The starting design was an 82-residue minibinder directed at an acyl-CoA thioesterase from Streptomyces sp. NBC_00322.

Target sequence, possibly a single domain: MNHLPSTDVGVLVPVDVHFDDLDPMGMLHNSRYQVWVERAWVEFGRGQGLGGASGFEGDAFQVVKAFAITYDVPVMGLGQCAVHLWMERLGSASATAGYRVCSDEGRTTHAHGTRTVVRLDSTTLRPTPWSDRAREVSRTIERPKSSDQPQVGTGPAS

Starting binder sequence: MSTTINIYAQDMDEAEAFDVAEDALDAYAEEKGLTAEVVSITSETYEDEEGTVTVYVFDVVLLDEDGNVVAPLVVNMEVRHN

Backbone model:
């Protein structure tokens, strides 16, 4: 199984597990996975200078078109996790990010899936193309295509 | 008991929704070294206080390289129409 990329692809954004994230059985509420993924994406984007002064302008003015999740191993108990993010696809006005909610060093996958967004013009609310900066950022976290074969000595290490 | 892929989407027609669901189930099967075969698709559209929702349920089987069914898979996809 190698469909999910190694942590050499993309970025790993830390997240703390708080008491109120957990259900009475000590497991992360299913609704919290989406929130963590969104927060991780926003934090990454802000660190790359996306979203303007408010953090929600320009490229960050967007809607979530689809969010897919598979629950793998439950998050159990307090502590620290991470969200592993990469870019699966970047269209003209759309983007599909792959993600894993994982242990803080990335070894255990708790959940995985994709999140598809569409950038909107804040006045017309119609799709509008990503900026050149957003395209540059996307390339730094881009996943190699699934049809491409990693080549010895030329690809990133896993 | 069985694995479910949950997809929450908005403003998609049936063709777009099927493309998204098929991509998700195929990626999951490939991750496991298996092949996905859709057995059935059911759908229901209803209204709630926030608008129109269409739910698609894909019943899927995962096959090994010999074609044996290894496990079931469900894709549950909700599309909200704004």
């Amino acid at each position: 199984m190698n469909h999910l990329p190694s942590t050499d692809v993309g970025v790993l954004v830390p997240v703390d597990v708080h008491f109120d994230d957990l259900d009475p059985m000590g497991m992360l509420h299913n609704s919290r996975y989406q929130v963590w993924v969104e927060r991780a994406w926003v934090e990454f984007g802000r660190g790359q200078g996306l979203g303007g002064a408010s953090g929600f302008e320009g490229d960050a003015f967007q809607v979530v078109k689809a969010f897919a999740i598979t629950y793998d191993v439950p998050v159990m108990g307090l502590g620290q996790c991470a969200v592993h993010l990469w870019m699966e696809r970047l269209g003209s006005a759309s983007a599909t990010a792959g993600y894993r909610v994982c242990s803080d060093e990335g070894r255990t996958t708790h959940a995985h899936g994709t999140r598809t967004v569409v950038r909107l013009d804040s006045t017309t609310l119609r799709p509008t193309p990503w900026s050149d900066r957003a395209r540059e950022v996307s390339r730094t976290i881009e996943r190699p295509k699934s049809s491409d074969q990693p080549q010895v000595g030329t690809g990133p290490a896993s | 008991m069985s694995t479910t892929i949950n997809i929450y989407a908005q403003d998609m027609d049936e063709a777009e929704a099927f493309d998204v669901a098929e991509d998700a189930l195929d990626a999951y099967a490939e991750e496991k070294g298996l092949t996905a075969e859709v057995v059935s698709i059911t759908s229901e559209t209803y209204e709630d206080e926030e608008g129109t929702v269409t739910v698609y349920v894909f019943d899927v089987v995962l096959l090994d390289e010999d074609g044996n069914v290894v496990a079931p898979l469900v894709v549950n996809m909700e599309v909200r129409h704004n």

All structures and outcomes described here were predicted by computation, and none was measured in a laboratory.

The binder's first strand lay alongside a target strand, with backbone hydrogen bonds joining binder Asn6, Tyr8 and Gln10 to target Ile69, Phe67 and Lys65, respectively. Between them, binder Ile7 rested on target Ala68 and binder Ala9 on target Ala66. In the following loop, Asp11 and Met12 met target Lys65, while Glu31 in the binder's first helix leaned on target His3. Each mutant was made from, and compared with, the current lead, initially this design.

## Mutant 1: position 9

Changing alanine 9 to isoleucine was expected to weaken binding. The small Ala9 side chain in the binder's first strand had sat against target Ala66, and the mutant could not be placed on the target with confidence. Isoleucine generally suits strands, so its extra bulk was the likelier problem.

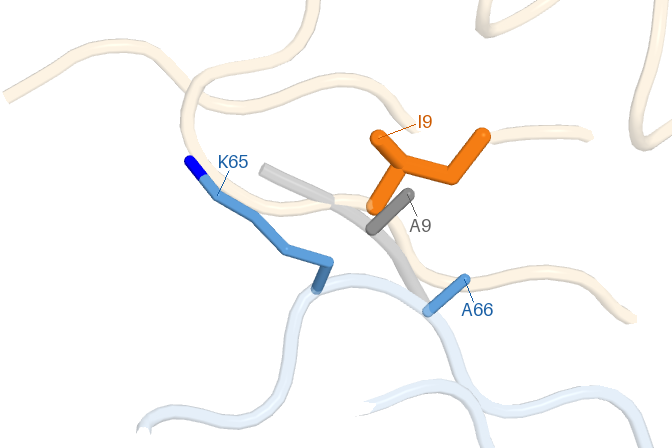
Alanine 9 to isoleucine is shown near target Lys65 and Ala66, with the old side chain gray, the new one orange and target residues blue. Each close-up shows one of several predicted models, with close polar atoms joined by dashes; the text counts only contacts that most of the models share.

## Mutant 2: positions 9 and 32

Against the target, alanine 9 to leucine with lysine 32 to arginine made for a worse predicted binder. No reliable binding arrangement emerged. Helix residue Lys32 had only grazed target Met1, and arginine preserved its charge. Crowding at target Ala66 would fit both larger side chains tried at position 9, although leucine was not tested alone.

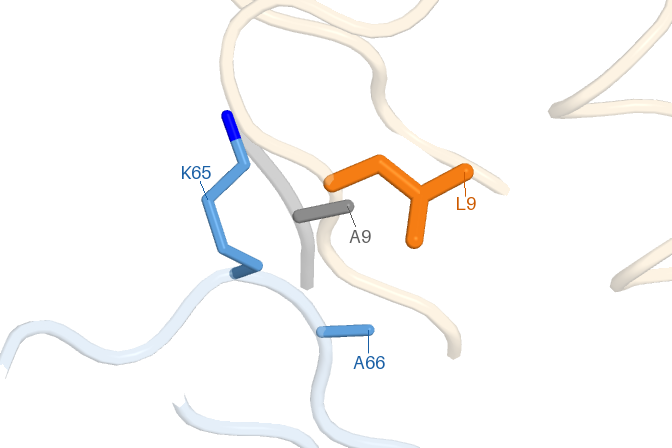
Alanine 9 to leucine is shown near target Lys65 and Ala66.

## Mutant 3: positions 7 and 8

With isoleucine 7 to phenylalanine and tyrosine 8 to leucine introduced, the predicted affinity fell. Ile7 had packed against target Ala68, and Tyr8 had paired its backbone with target Phe67. Both replacements remained hydrophobic but reshaped the middle of the binding strand. The mutant's position was uncertain, and neither mutation could be singled out.

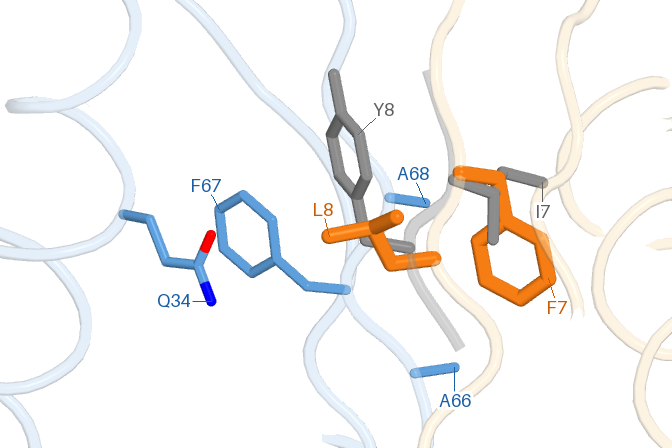
Isoleucine 7 to phenylalanine and tyrosine 8 to leucine are overlaid on the earlier pose, near target Gln34, Ala66, Phe67 and Ala68.

## Mutant 4: position 10

Glutamine 10 to methionine was unfavorable for predicted binding. Besides its main-chain bonds to target Lys65, Gln10 had formed a hydrogen bond to the backbone of target Val64. Methionine is similar in length but lacks an amide, so it may have left this end of the strand poorly anchored. The mutant had no dependable pose in which to check this.

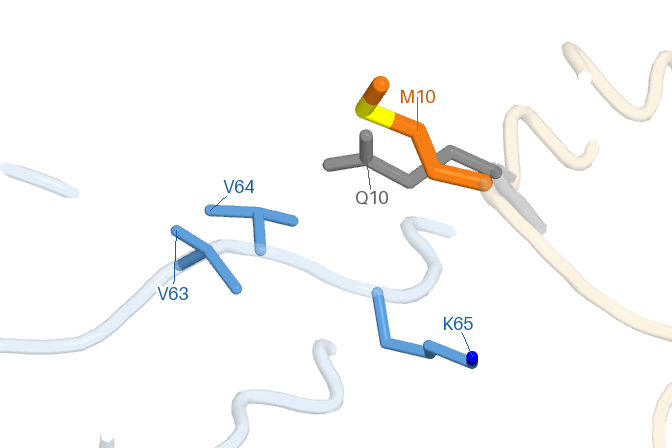
Glutamine 10 to methionine is shown near target Val63, Val64 and Lys65.

## Mutant 5: positions 8 and 23

Combining tyrosine 8 to arginine with aspartate 23 to tyrosine was expected to reduce affinity. The strand lost an aromatic ring opposite target Phe67, and the helix lost a negative charge that had lightly touched target Arg89. Either might have mattered, but the complex was too uncertain to reveal new contacts.

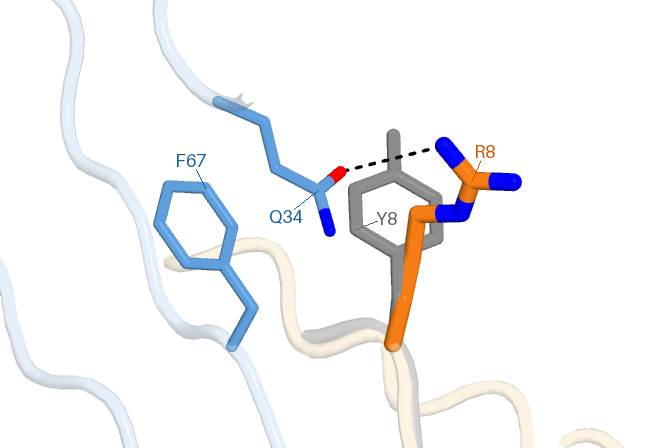
Tyrosine 8 to arginine is shown near target Gln34 and Phe67.

## Mutant 6: positions 8 and 31

Tyrosine 8 to isoleucine together with glutamate 31 to aspartate made for a poorer binder in the prediction. Isoleucine could in principle keep the backbone pairing with target Phe67, while aspartate kept the charge of Glu31 but had less reach toward target His3. The mutant was not confidently positioned, leaving the cause unresolved.

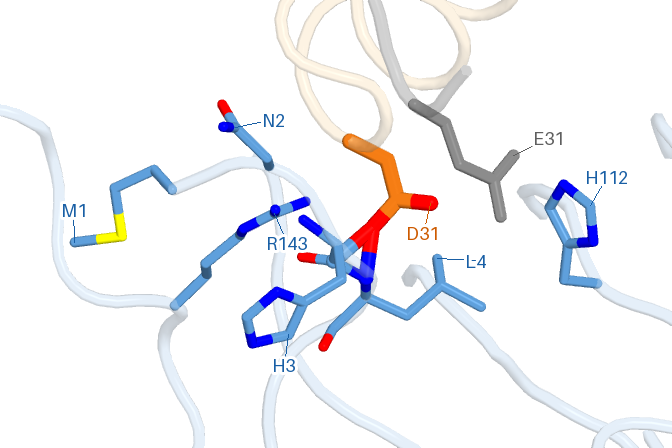
Glutamate 31 to aspartate is shown near target Met1, Asn2, His3, Leu4, His112 and Arg143.

## Mutant 7: position 12

With methionine 12 to valine introduced, the computed affinity dropped. Met12, in the loop after the binding strand, had lain against target Lys65. A long, flexible methionine can follow the hydrocarbon stem of a lysine, which the short, branched valine might not have managed. No well-defined complex was obtained.

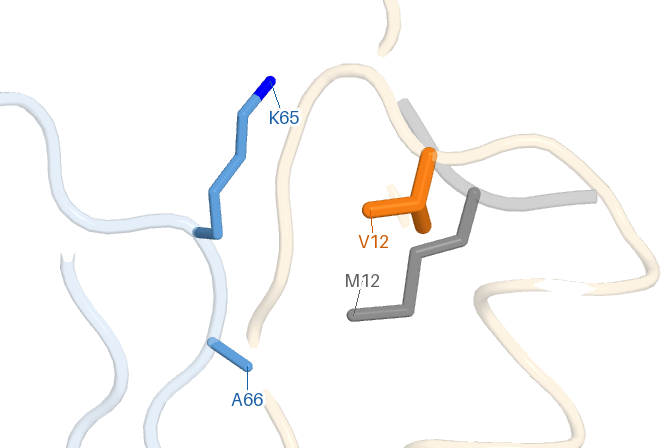
Methionine 12 to valine is shown near target Lys65 and Ala66.

## Mutant 8: positions 5 and 8

The pairing of isoleucine 5 to alanine and tyrosine 8 to leucine was predicted to be unfavorable for binding. Ile5 had only brushed target Ile69 and Thr70, whereas Tyr8 lay within the paired stretch at target Phe67. Both side chains shrank, possibly weakening support for the strand, but the mutant's placement was too doubtful to tell.

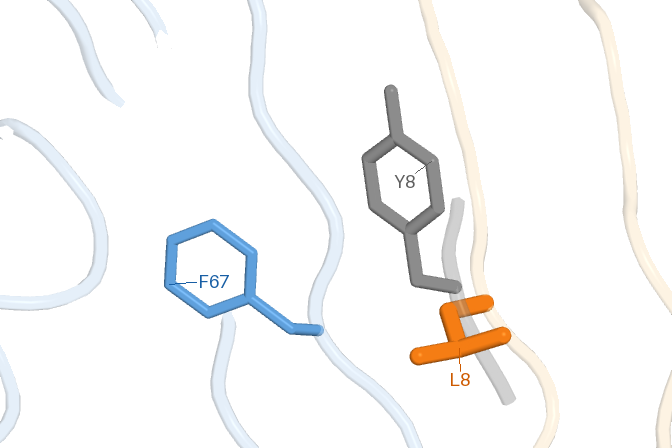
Tyrosine 8 to leucine is overlaid on the earlier pose, near target Phe67.

## Mutant 9: position 12

Methionine 12 to tyrosine was expected to weaken binding. A rigid ring replaced the chain that had rested on target Lys65, and no trustworthy pose resulted. Since both a smaller and a larger replacement had fared worse, the flexible shape of methionine may have mattered more than its size.

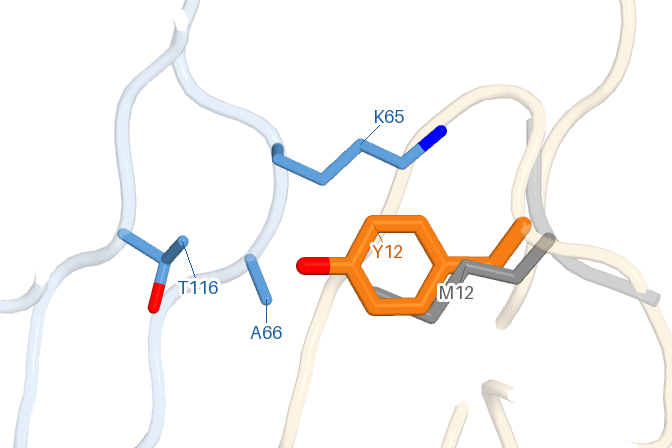
Methionine 12 to tyrosine is overlaid on the earlier pose, near target Lys65, Ala66 and Thr116.

## Mutant 10: position 28

Against the target, tyrosine 28 to histidine made for a better predicted binder. Tyr28, in the first helix, had made only glancing contact with target Thr70 and His112, and the smaller His28 made no persistent contact at all. The contacts therefore did not explain the gain. This mutant replaced the starting design as the current lead.

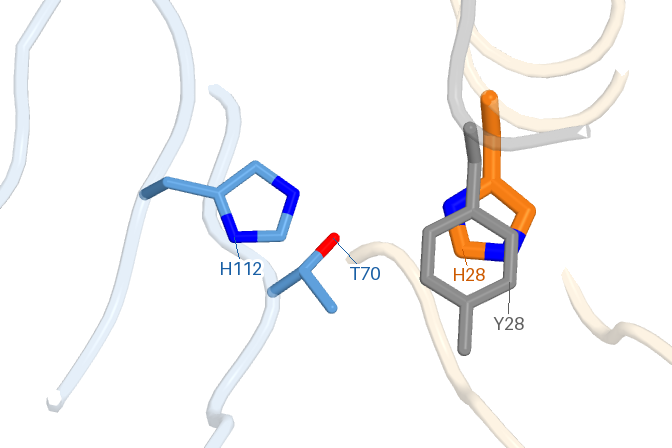
Tyrosine 28 to histidine is shown near target Thr70 and His112.

## Mutant 11: positions 5 and 7

With isoleucine 5 to leucine and isoleucine 7 to threonine introduced, the modelled affinity fell sharply. Ile5 had skimmed target Ala68, Ile69 and Thr70, and Ile7 had packed on Ala68. Threonine brought a hydroxyl to that nonpolar contact, a plausible cost, but the mutations were not separated and the mutant could not be reliably placed.

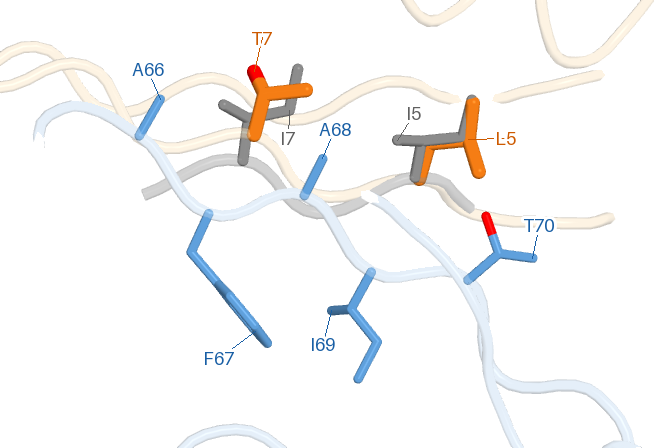
Isoleucine 5 to leucine and isoleucine 7 to threonine are overlaid on the earlier pose, near target Ala66, Phe67, Ala68, Ile69 and Thr70.

## Mutant 12: positions 5 and 8

Isoleucine 5 to asparagine with tyrosine 8 to asparagine was strongly unfavorable for predicted binding. Ile5 had lightly touched target Ala68 through Thr70, and Tyr8 had paired with target Phe67. Asparagine is polar and favors strands less than either original residue, so the binding strand may have become less stable. The binder's location on the target was left unclear.

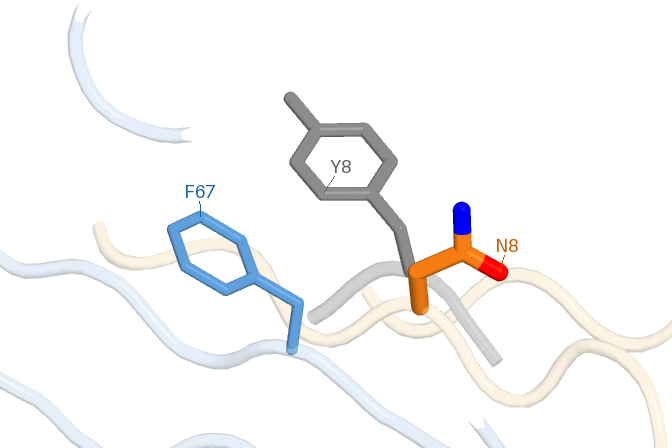
Tyrosine 8 to asparagine is overlaid on the earlier pose, near target Phe67.

## Mutant 13: positions 27 and 30

Alanine 27 to leucine with glutamate 30 to alanine was expected to improve binding greatly. Neither helix position had been in steady contact with the target. Leu27 now packed against target Trp86, Glu88, His112 and Thr114, while Ala30 just reached target His3 and Arg143.

The binder also shifted. Its Val20 settled on target Ala66, its Asp23 formed a salt bridge with target Arg89, and its His28 hydrogen-bonded to target His112. Leucine plausibly gave the helix a hydrophobic anchor, although removing Glu30 may also have contributed. Both mutations were carried forward in the current lead.

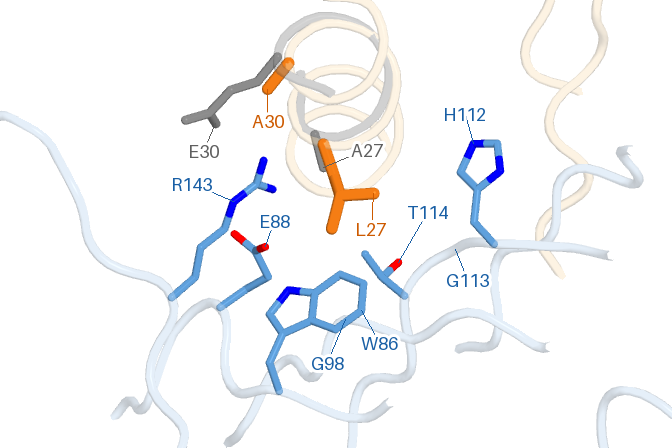
Alanine 27 to leucine and glutamate 30 to alanine are shown with the old binder overlaid on the new pose, near target Trp86, Glu88, Gly98, His112, Gly113, Thr114 and Arg143.

## Mutant 14: positions 6 and 31

Against the target, asparagine 6 to threonine with glutamate 31 to leucine made for a much better predicted binder. Thr6 kept the backbone bond to target Ile69, and its branched side chain may have steadied the strand. Glu31 had by then been resting on target Leu4 and His112; Leu31 retained these contacts and added Pro5. A hydrocarbon side chain probably suited this largely nonpolar patch better than a carboxylate, but the credit could not be divided. The current lead took on both mutations.

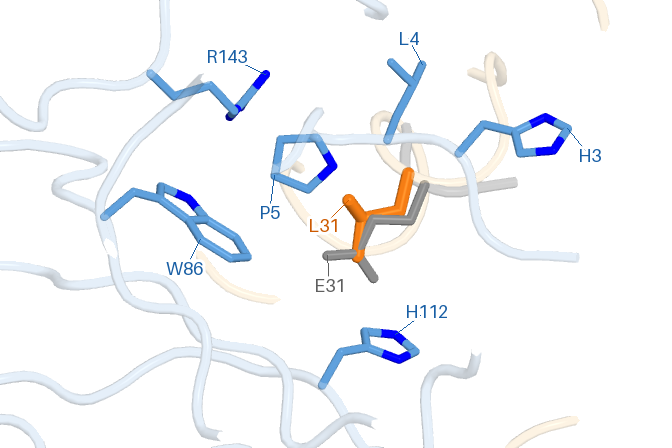
Glutamate 31 to leucine is shown near target His3, Leu4, Pro5, Trp86, His112 and Arg143.

## Mutant 15: positions 27 and 36

With leucine 27 to glutamate and alanine 36 to proline introduced, the predicted affinity dropped steeply. Glu27 touched target Glu88, Gly113 and Thr114, but lost leucine's contact with Trp86 and brought a negative charge close to that of Glu88. Repulsion and poorer packing were likely costs. Position 36 had no lasting target contact in either form, though proline could have distorted the binder's second strand.

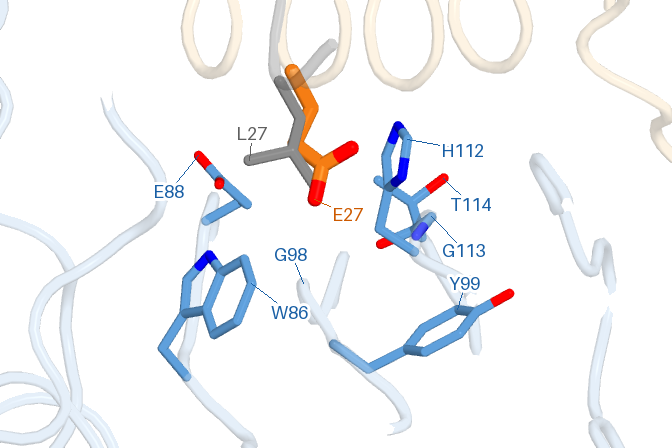
Leucine 27 to glutamate is shown near target Trp86, Glu88, Gly98, Tyr99, His112, Gly113 and Thr114.

## Mutant 16: positions 22 and 31

Glutamate 22 to leucine with leucine 31 to valine was highly unfavorable for computed binding. Val31 still met target Leu4 and His112 but no longer reached Pro5. Valine is shorter than leucine and less suited to helices, either of which could have hurt. Helix position 22 made no steady target contact before or after, although an indirect effect remained possible.

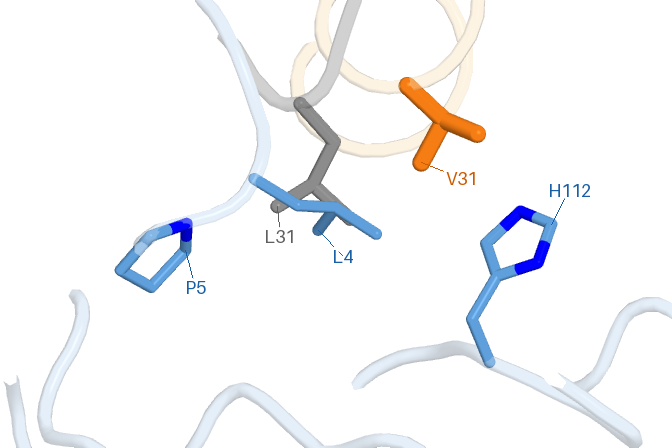
Leucine 31 to valine is shown near target Leu4, Pro5 and His112.

## What the predictions favored

Mutant 14 was the best design overall, with a confidently modelled interface and far better predicted binding than the start. It differed from the starting design by Thr6, Leu27, His28, Ala30 and Leu31.

Final binder sequence: MSTTITIYAQDMDEAEAFDVAEDALDLHAALKGLTAEVVSITSETYEDEEGTVTVYVFDVVLLDEDGNVVAPLVVNMEVRHN

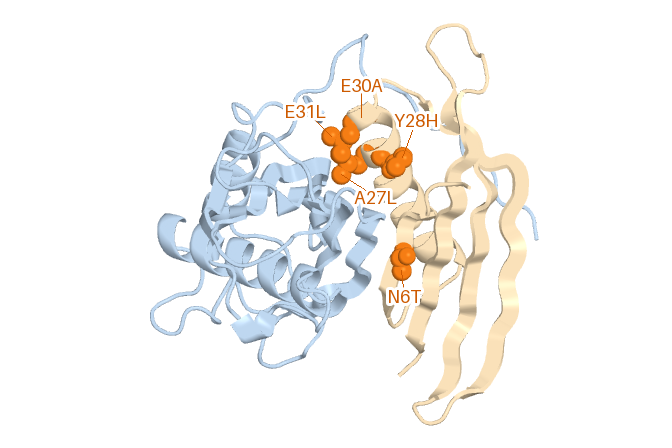
The whole final complex is shown with the target pale blue, the binder pale orange and side chains that differ from the start as orange spheres.

The predictions favored a binder that gripped this target with both a strand and a helix. Along the strand, binder positions 6, 8 and 10 supplied backbone pairing with target Ile69, Phe67 and Lys65. The preferred side chains were a branched hydrophobic Ile7 on target Ala68, a small Ala9 on Ala66, the amide of Gln10 at Val64 and a flexible Met12 on Lys65. Tyr8 was also best retained, although it was never mutated alone.

On the helix, the predictions favored leucine at position 27, against target Trp86, Glu88 and Thr114, and at position 31, against target Leu4, Pro5 and His112. These were supported by a hydrophobic Val20 on target Ala66, an acidic Asp23 engaging target Arg89 and Thr96, and His28 hydrogen-bonded to target His112.

The predictions argued against added bulk at position 9, loss of the amide at position 10, and branched or aromatic replacements at position 12. On the less direct evidence of paired mutations, they also disfavored polar replacements at positions 5, 7 and 8, a shorter side chain at position 31, and a negative charge at position 27 beside target Glu88.